The starting design is a 63-residue minibinder whose two helices lie against a largely helical surface of its target, a MarR family transcriptional regulator from Nitrobacteraceae.

Target sequence: MIAPLVSDLDEQERALLAMDVAWVQWRSEFRQKIVAGGDKPVRSIFEADMIFAIVAHHALKGRPVTLKELATYFGSIATEATISRHIDDMVKNSLVERRLDGKDRRRMFLIPTRRLEGIGHQFEQARLRIMREHGFVWNGGKSTE

Starting binder: HEETPEEREERRQQDLAALSAVIQELQDLVVLFKAMGIDPEIVRQVEQPLAIRQEIYRKIAAQ

The predicted pose of the binder on its target:
Amino acid sequence: MIAPLVSDLDEQERALLAMDVAWVQWRSEFRQKIVAGGDKPVRSIFEADMIFAIVAHHALKGRPVTLKELATYFGSIATEATISRHIDDMVKNSLVERRLDGKDRRRMFLIPTRRLEGIGHQFEQARLRIMREHGFVWNGGKSTE
Amino acid sequence: HEETPEEREERRQQDLAALSAVIQELQDLVVLFKAMGIDPEIVRQVEQPLAIRQEIYRKIAAQ
């Protein structure tokens, strides 16, 4: 009945754990619905999610990101080849569009589509719901715990 | 109903797997934010949740 593990964690620690488990599970299932190739490793899902966030963020600021900039940010985290593969998949799934710089054909801007924006909204709603279900509150307009 | 020893071990492994994934992601988020030049105060706000998950992981793994 009693697990030694339970006696070591306080109530907030237990809630955080449950939230993390639920989040990882939901994200994996959600991603399988959105992207061809279904059963992706958790690491690959995280890389794609961060690319989504960076691409969307830069577009909202009016300064779209390039593949080269993404590769620089991910430096020791993922290779340029890995980042390029994620971008290819996103373009194939109508989440991102490539747009050539009119002045410098070596620069390729990454533009989020309406589909990506809709997916981002669903992702945010699910994150807020899961946090709330486990007793956590998200500050409006800013991410806290 | 009591959780069987087998069910308890399965839950423990599931918890460790989820925590391990979240820990690695938070570590990489810190690296990403620093590379992007994100405000150090925001970086610290990620480092604190990371430390908490690492402590939880250690407690569970010690079982």
């Amino acid at each position: 009945m009693i697990a030694p593990l339970v006696s070591d964690l306080d109530e907030q620690e237990r809630a955080l754990l449950a939230m993390d488990v639920a989040w990882v599970q939901w994200r994996s299932e959600f991603r399988q619905k959105i992207v061809a190739g279904g059963d992706k490793p958790v690491r690959s899902i995280f890389e794609a999610d961060m690319i989504f966030a960076i691409v969307a963020h830069h577009a909202l600021k009016g300064r779209p990101v390039t593949l080269k900039e993404l590769a620089t940010y991910f430096g020791s985290i993922a290779t340029e080849a890995t980042i390029s593969r994620h971008i290819d998949d996103m373009v194939k799934n109508s989440l991102v569009e490539r747009r050539l710089d009119g002045k410098d054909r070596r620069r390729m801007f990454l533009i989020p589509t309406r589909r990506l924006e809709g997916i981002g909204h669903q992702f945010e709603q699910a994150r807020l719901r899961i946090m709330r279900e486990h007793g956590f509150v998200w500050n409006g307009g800013k991410s806290t715990e | 109903h009591e959780e069987t020893p087998e069910e308890r071990e399965e839950r423990r492994q599931q918890d460790l797997a989820a925590l391990s994934a979240v820990i690695q992601e938070l570590q990489d988020l810190v690296v990403l934010f620093k590379a992007m030049g994100i405000d150090p105060e925001i970086v610290r706000q990620v480092e604190q949740p990371l430390a908490i998950r690492q402590e939880i992981y250690r407690k569970i793994a010690a079982q």

The binder's first helix runs from target Leu17 and Val21 to a hydrophobic patch of Met50, Ile54, Tyr73, Phe74 and Ile77. Its second helix meets target Leu9 and forms salt bridges with target Glu13 and Asp20. Every structure and verdict here comes from computation, not from measurement. Each mutant carries substitutions in the template, meaning the best binder so far.

Binder Gln14 grazes target Val21, binder Asp15 rests on target Leu17, and binder Asp28 pairs with target Arg43 beside Phe46 and Ile77. Does the Q14K, D15E, D28M mutant hold the target more tightly? Seemingly yes, by a large predicted margin, and it becomes the template. Lys14 settles against target Val21, Glu15 keeps its predecessor's contact, and Met28 lies along target Arg43, Phe46, Glu47 and Ile77. A nonpolar side chain may suit that partly greasy site better than a charge, though the three substitutions share the credit.

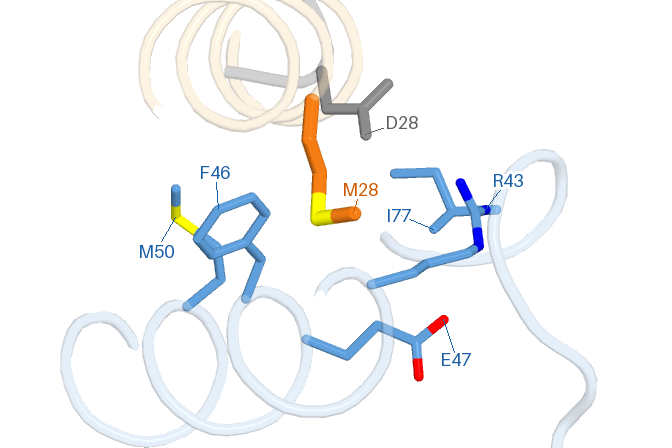
D28M, with the old side chain gray, the new one orange, and target Arg43, Phe46, Glu47, Met50 and Ile77 blue. These views use one predicted model apiece and draw its polar contacts as dashes; some don't hold up in repeat predictions, and the text doesn't count them.

E15A, A18D and I56L replace residues that touch, respectively, target Leu17, Val21 and Val24, and Leu9 and Glu13. Do they strengthen or weaken the complex? They are predicted to weaken it greatly, leaving no reliable placement for the binder. Aspartate pressed against two valines is a plausible cause, since burying a charge is costly.

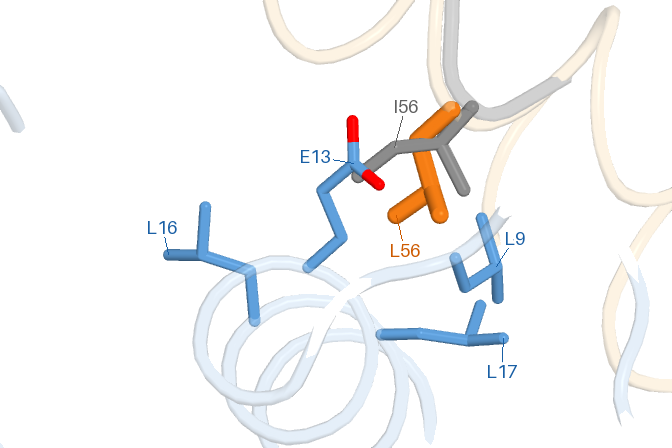
I56L overlaid on the template's pose, near target Leu9, Glu13, Leu16 and Leu17.

Binder Glu2 has no lasting contact, Ala21 brushes target Val24 and Phe46, and Lys59 bonds to target Glu13 and the backbone of Asp8. Do E2N, A21V and K59E cost anything? Yes, much predicted binding is lost. Val21 reaches target Val24 and Val42, but Glu59 forfeits both polar bonds and sits near target Glu13, which probably repels it.

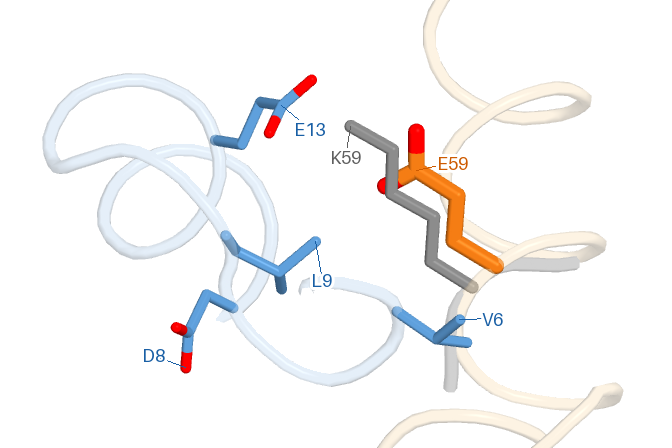
K59E beside target Val6, Asp8, Leu9 and Glu13.

A21D and I52L alter residues that only skim the target, the former at Val24 and Phe46, the latter at Leu16. Is binding preserved, improved or reduced? Preserved, by prediction, and the template stays. Asp21 meets target Phe46 and Leu52 meets target Leu16, suggesting tolerant positions at the interface's rim.

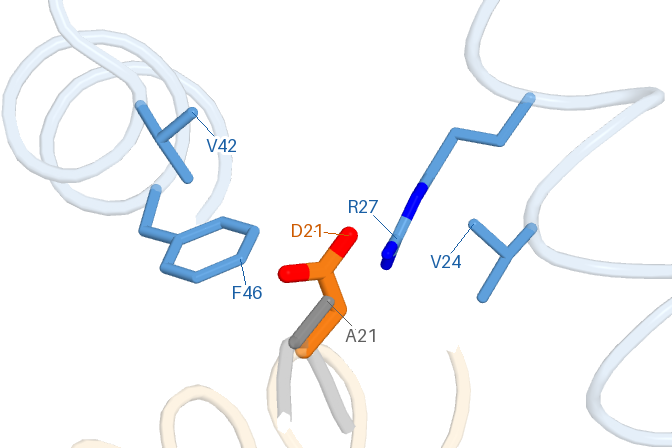
A21D among target Val24, Arg27, Val42 and Phe46.

Binder Glu15 lies on target Leu17, while Gln45 grazes the target's C-terminal tail. Is complex formation favoured or disfavoured by E15L and Q45T? Disfavoured, in the model. Leu15 keeps target Leu17 and, with three binder arginines, picks up target Leu5. However, Thr45 has no steady partner, binder Ala18 loses target Val24, and binder Ile60 loses target Leu9, which may outweigh the gains.

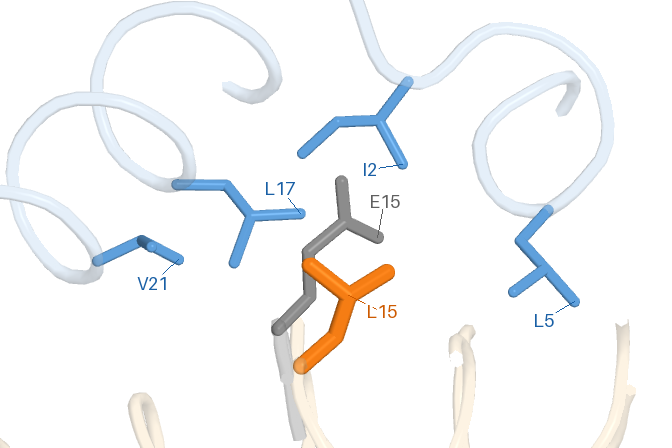
E15L with target Ile2, Leu5, Leu17 and Val21.

Binder Glu15 and Ala18 together cover target Leu17, Val21 and Val24. Briefly, what do E15K and A18D do to binding? They are expected to impair it severely, and the binder's position becomes uncertain. Both mutants with Asp18 fare badly, hinting that the valines reject a charge, although both also change position 15.

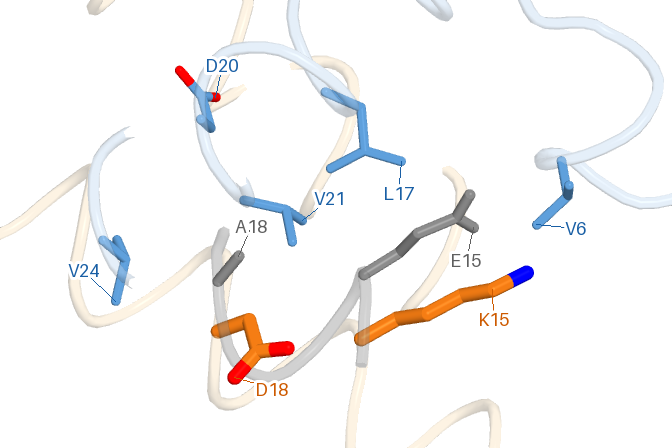
A18D and E15K facing target Leu17, Asp20, Val21 and Val24.

Binder Glu25 forms a salt bridge with target Arg27, and Ile56 leans on target Leu9 and Glu13. Does the E25D, I56E mutant hold on more tightly? Seemingly not; its predicted grip loosens sharply, with no dependable arrangement to inspect. The shorter aspartate may fall short of the arginine, while Glu56 would put one acid beside another.

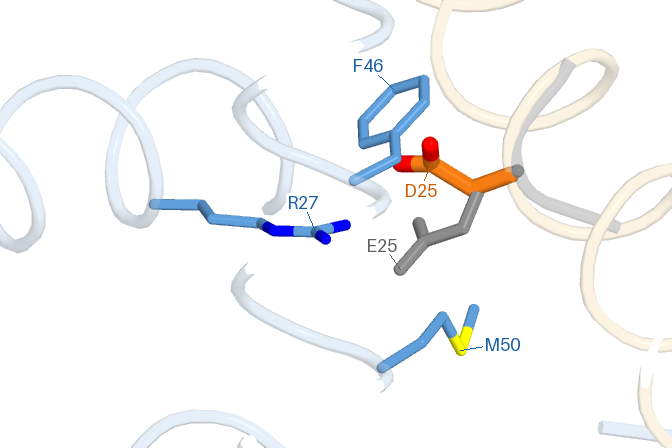
E25D overlaid on the template's pose, near target Arg27, Phe46 and Met50.

Binder Glu15 and Leu19 both contact target Leu17. Do E15Q and L19P strengthen or weaken the complex? They weaken the modelled complex. Pro19 retains the contact but Gln15 nearly loses it, and binder Ala18 and Ile60 slip off target Val24 and Leu9. Proline lacks a backbone amide hydrogen and may distort this stretch of helix.

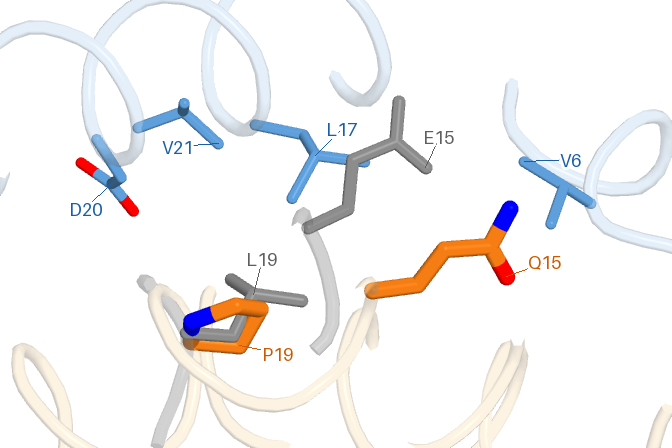
L19P and E15Q near target Leu17, Asp20 and Val21.

K14E, M36A and I60V replace residues resting, in turn, on target Val21, on Ile54 and Tyr73, and on Leu9 and Leu17. Is there a cost in binding? Yes, a heavy predicted one. Glu14 gains a hydrogen bond to target Gln25, but Ala36 reaches nothing steadily and Val60 scarcely meets its leucines. Shrinking two hydrophobic side chains probably gives up useful burial.

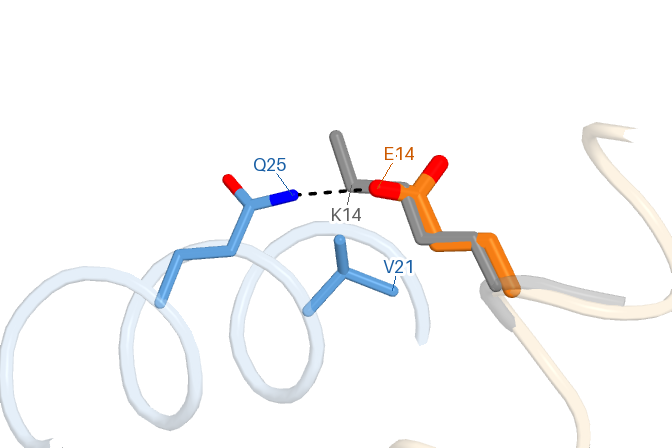
K14E beside target Val21 and Gln25.

Binder Glu15 touches target Leu17, Val22 touches target Asp20, and Met36 spans target Ile54 and Tyr73. Is binding preserved, improved or reduced after E15M, V22L and M36A? Greatly reduced, the calculation suggests, and no trustworthy pose emerges. Losing methionine's reach at position 36 is one possible cause, and leucine's different shape at 22 is another.

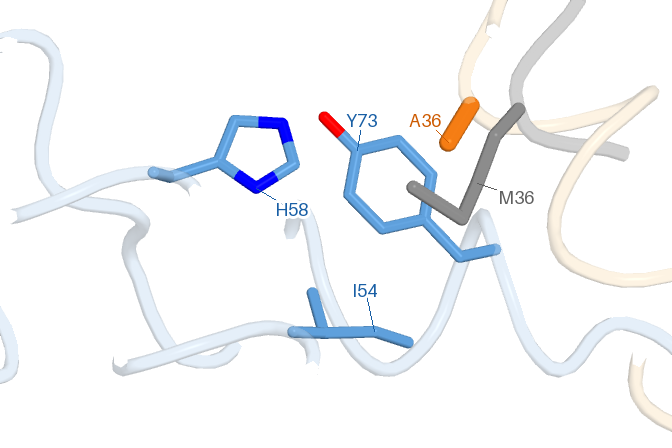
M36A opposite target Ile54, His58 and Tyr73.

Binder Leu19 sits on target Leu17, Met36 on target Ile54 and Tyr73, and Arg53 pairs with target Asp20 and Glu145. Do L19Y, M36L and R53N favour or disfavour complex formation? They strongly disfavour it in the prediction, which cannot place the binder with confidence. Neutral asparagine cannot replace the salt bridges, and tyrosine may be too bulky.

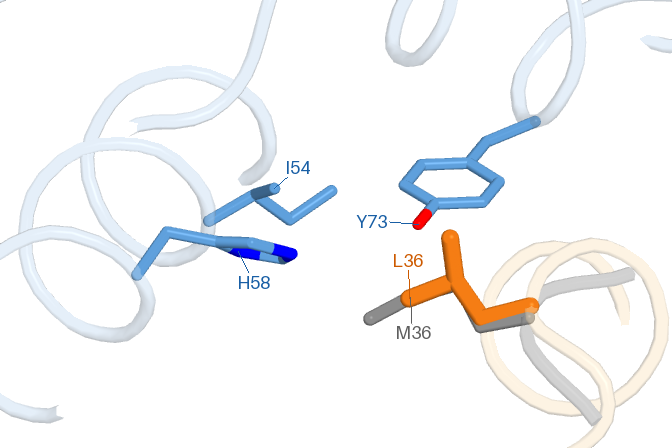
M36L overlaid on the template's pose, near target Ile54, His58 and Tyr73.

E15D and M36A shorten the residues covering target Leu17, Ile54 and Tyr73, while P49F replaces one that brushes target Glu145. In short, what happens to binding? It is predicted to suffer badly. Asp15 still meets target Leu17, but neither Ala36 nor Phe49 finds a steady partner. Every mutant with Ala36 falls far behind, which implicates that substitution without isolating it.

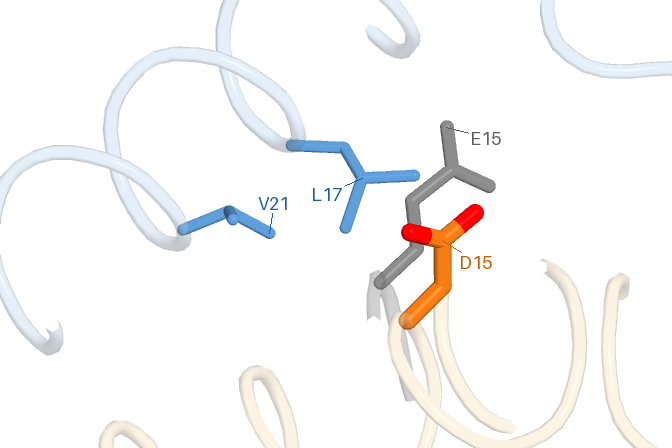
E15D beside target Leu17 and Val21.

Binder Leu32 nestles among target Met50, Tyr73, Phe74 and Ile77, Ala18 faces target Val21 and Val24, and Lys59 engages target Asp8, Leu9 and Glu13. Does the A18I, L32K, K59Y mutant grip more tightly? Seemingly not; its computed hold is far looser and its pose unresolved. Lysine in the hydrophobic patch is a likely culprit, though Tyr59 also sacrifices a salt bridge.

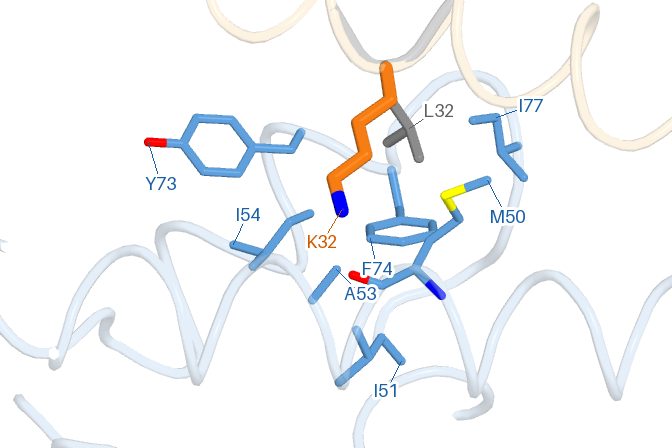
L32K overlaid on the template's pose, among target Met50, Ile54, Tyr73, Phe74 and Ile77.

Binder Met28 lies along target Arg43, Phe46, Glu47 and Ile77, and Val31 shares that isoleucine. Do M28L and V31L strengthen or weaken the complex? Neither appreciably, as modelled, so the template is kept. Leu28 holds target Arg43 and Phe46, and Leu31 holds target Ile77. Position 28 apparently accepts more than one nonpolar shape.

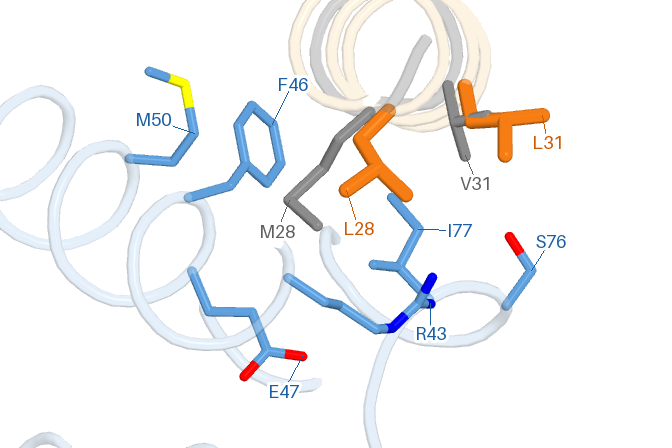
M28L and V31L near target Arg43, Phe46, Glu47 and Ile77.

L19F and L32F enlarge the leucines on target Leu17 and in the patch around target Phe74, while Q63E changes a residue with no stable contact. Do they cost any binding? Yes, the predicted loss is large, and no convincing pose remains. Rigid rings may overfill spaces that fit leucine, so being hydrophobic is probably not enough.

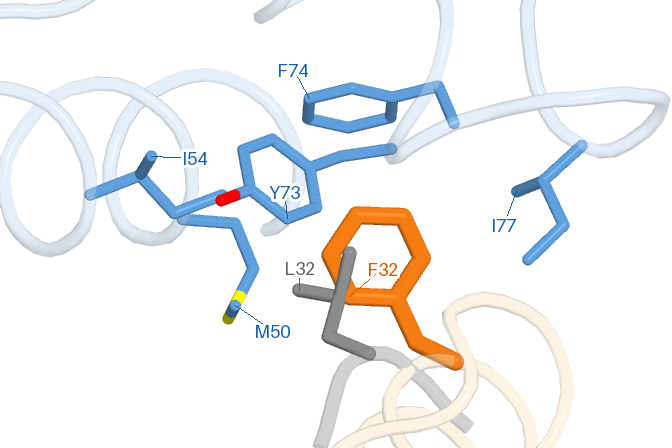
L32F among target Met50, Ile54, Tyr73, Phe74 and Ile77.

Binder Leu29 touches target Met50, Leu32 fills the hydrophobic patch, and Arg53 bridges to target Asp20 and Glu145. Is the complex favoured or disfavoured by L29V, L32I and R53G? Heavily disfavoured, by computation, with the binder's placement in doubt. Glycine removes the salt bridges, and all three new residues are poorer helix formers, so both fit and fold may suffer.

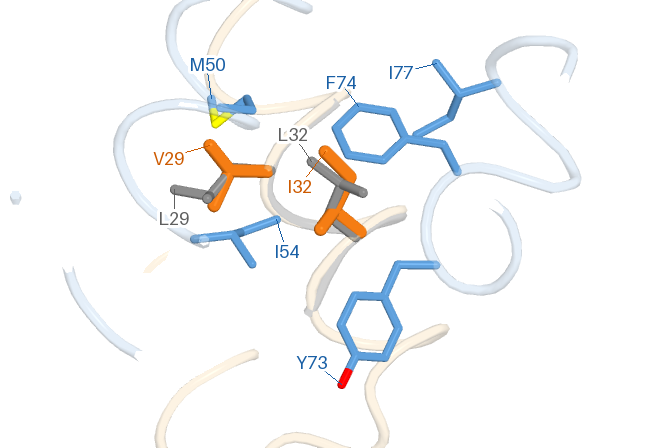
L32I and L29V overlaid on the template's pose, near target Met50, Tyr73, Phe74 and Ile77.

Binder Lys14, Val22 and Val31 contact target Val21, Asp20 and Ile77, respectively. Briefly, how do K14Y, V22K and V31S affect binding? They greatly impair predicted binding. All three keep their partners, and Tyr14 adds a hydrogen bond to target Gln25, yet binder Glu25 loses target Arg27 and Met50. Lys22 forms no salt bridge with target Asp20 and may instead disturb its neighbours.

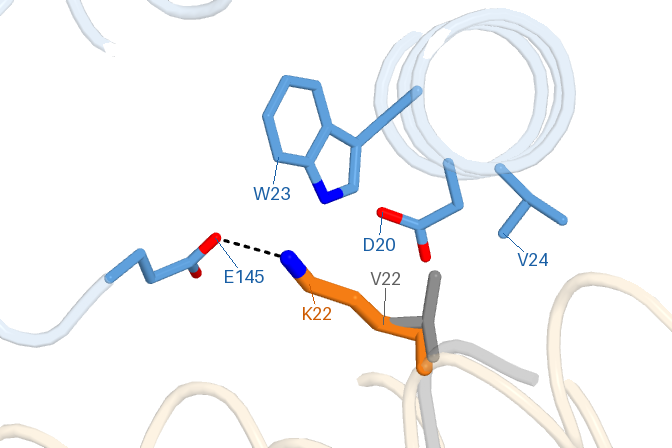
V22K near target Asp20, Trp23, Val24 and Glu145.

Binder Val31 rests on target Ile77, while Glu55 has no regular partner. Does the V31P, E55R mutant hold on more tightly? Seemingly yes; predicted binding improves, and this becomes the template. Arg55 forms a salt bridge with target Glu13, Pro31 stays on target Ile77, and binder Leu32 gains target Ile54. The new charge pair is a plausible explanation, while the contacts leave unclear whether the proline helps or is merely tolerated.

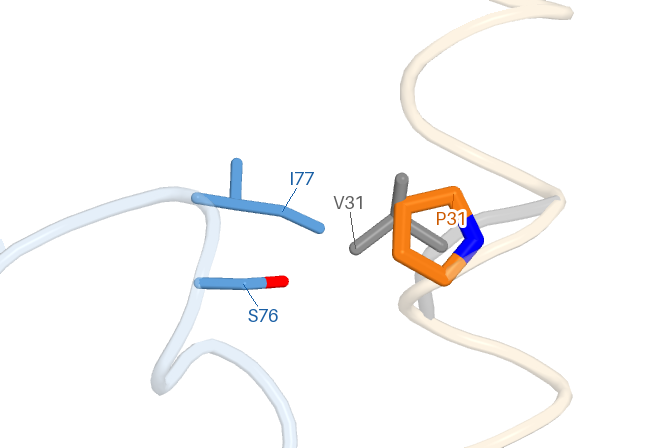
V31P beside target Ser76 and Ile77.

Binder Val22 touches target Asp20, and Ala62 makes no lasting contact. Do V22I and A62L strengthen or weaken the complex? They strengthen it in the prediction, and both are kept. Ile22 extends to target Val24, Leu62 reaches target Val6, and binder Ile60 regains target Leu9. Either substitution could add hydrophobic burial. Unlike the leucine and lysine tried at 22, isoleucine keeps valine's branching near the backbone, which may matter for fit.

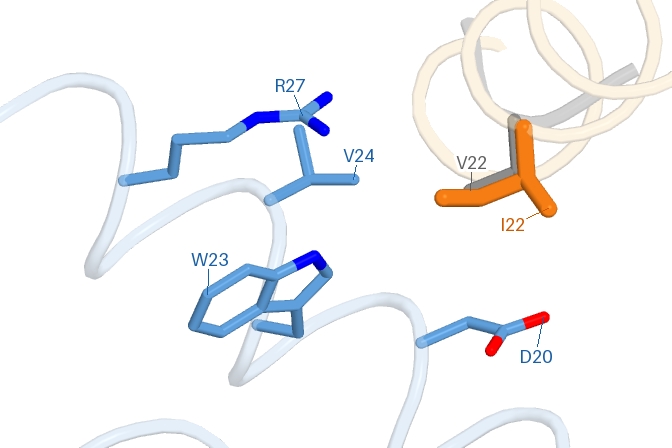
V22I near target Asp20, Trp23, Val24 and Arg27.

This mutant is the best design overall: HEETPEEREERRQKELAALSAIIQELQMLVPLFKAMGIDPEIVRQVEQPLAIRQRIYRKIALQ

It carries Q14K, D15E, V22I, D28M, V31P, E55R and A62L, has a confidently modelled interface, and is predicted to bind far better than the start.

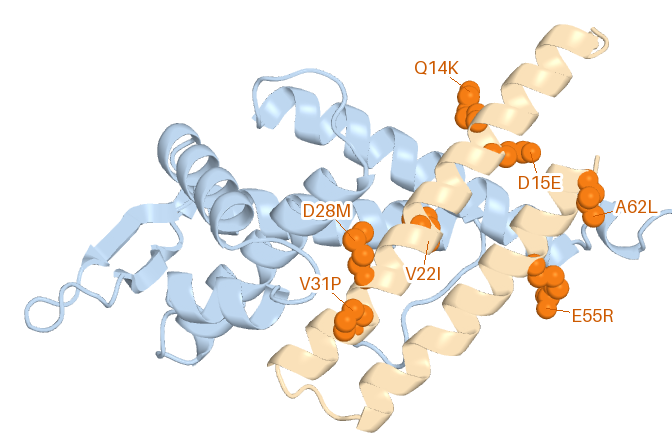
The final complex, with the target pale blue, the binder pale orange, and side chains that differ from the start as orange spheres.

Because substitutions always come in groups, the lessons for single positions are inferences. The predictions favour a well-fitted hydrophobic face on the binder's first helix: Leu32 among target Met50, Tyr73, Phe74 and Ile77, a long Met36 reaching target Ile54, and methionine or leucine at 28 against target Phe46. Earlier in that helix, they favour a small Ala18 and a branched Ile22 by the target's valines, with Glu15 and Leu19 over target Leu17. On the second helix, nonpolar Ile56, Ile60 and Leu62 cover target Leu9, Leu17 and Val6.

Around this face, the predictions favour complementary charges: binder Glu25 for target Arg27, Arg53 for target Asp20, and Arg55 and Lys59 for target Glu13. Binder positions 21, 31 and 52 appear to allow some variety. The modelled outcomes argue against charges at 18, 22 or 32, acids near target Glu13, aromatic rings at 19 or 32, and shortening Met36 or Arg53.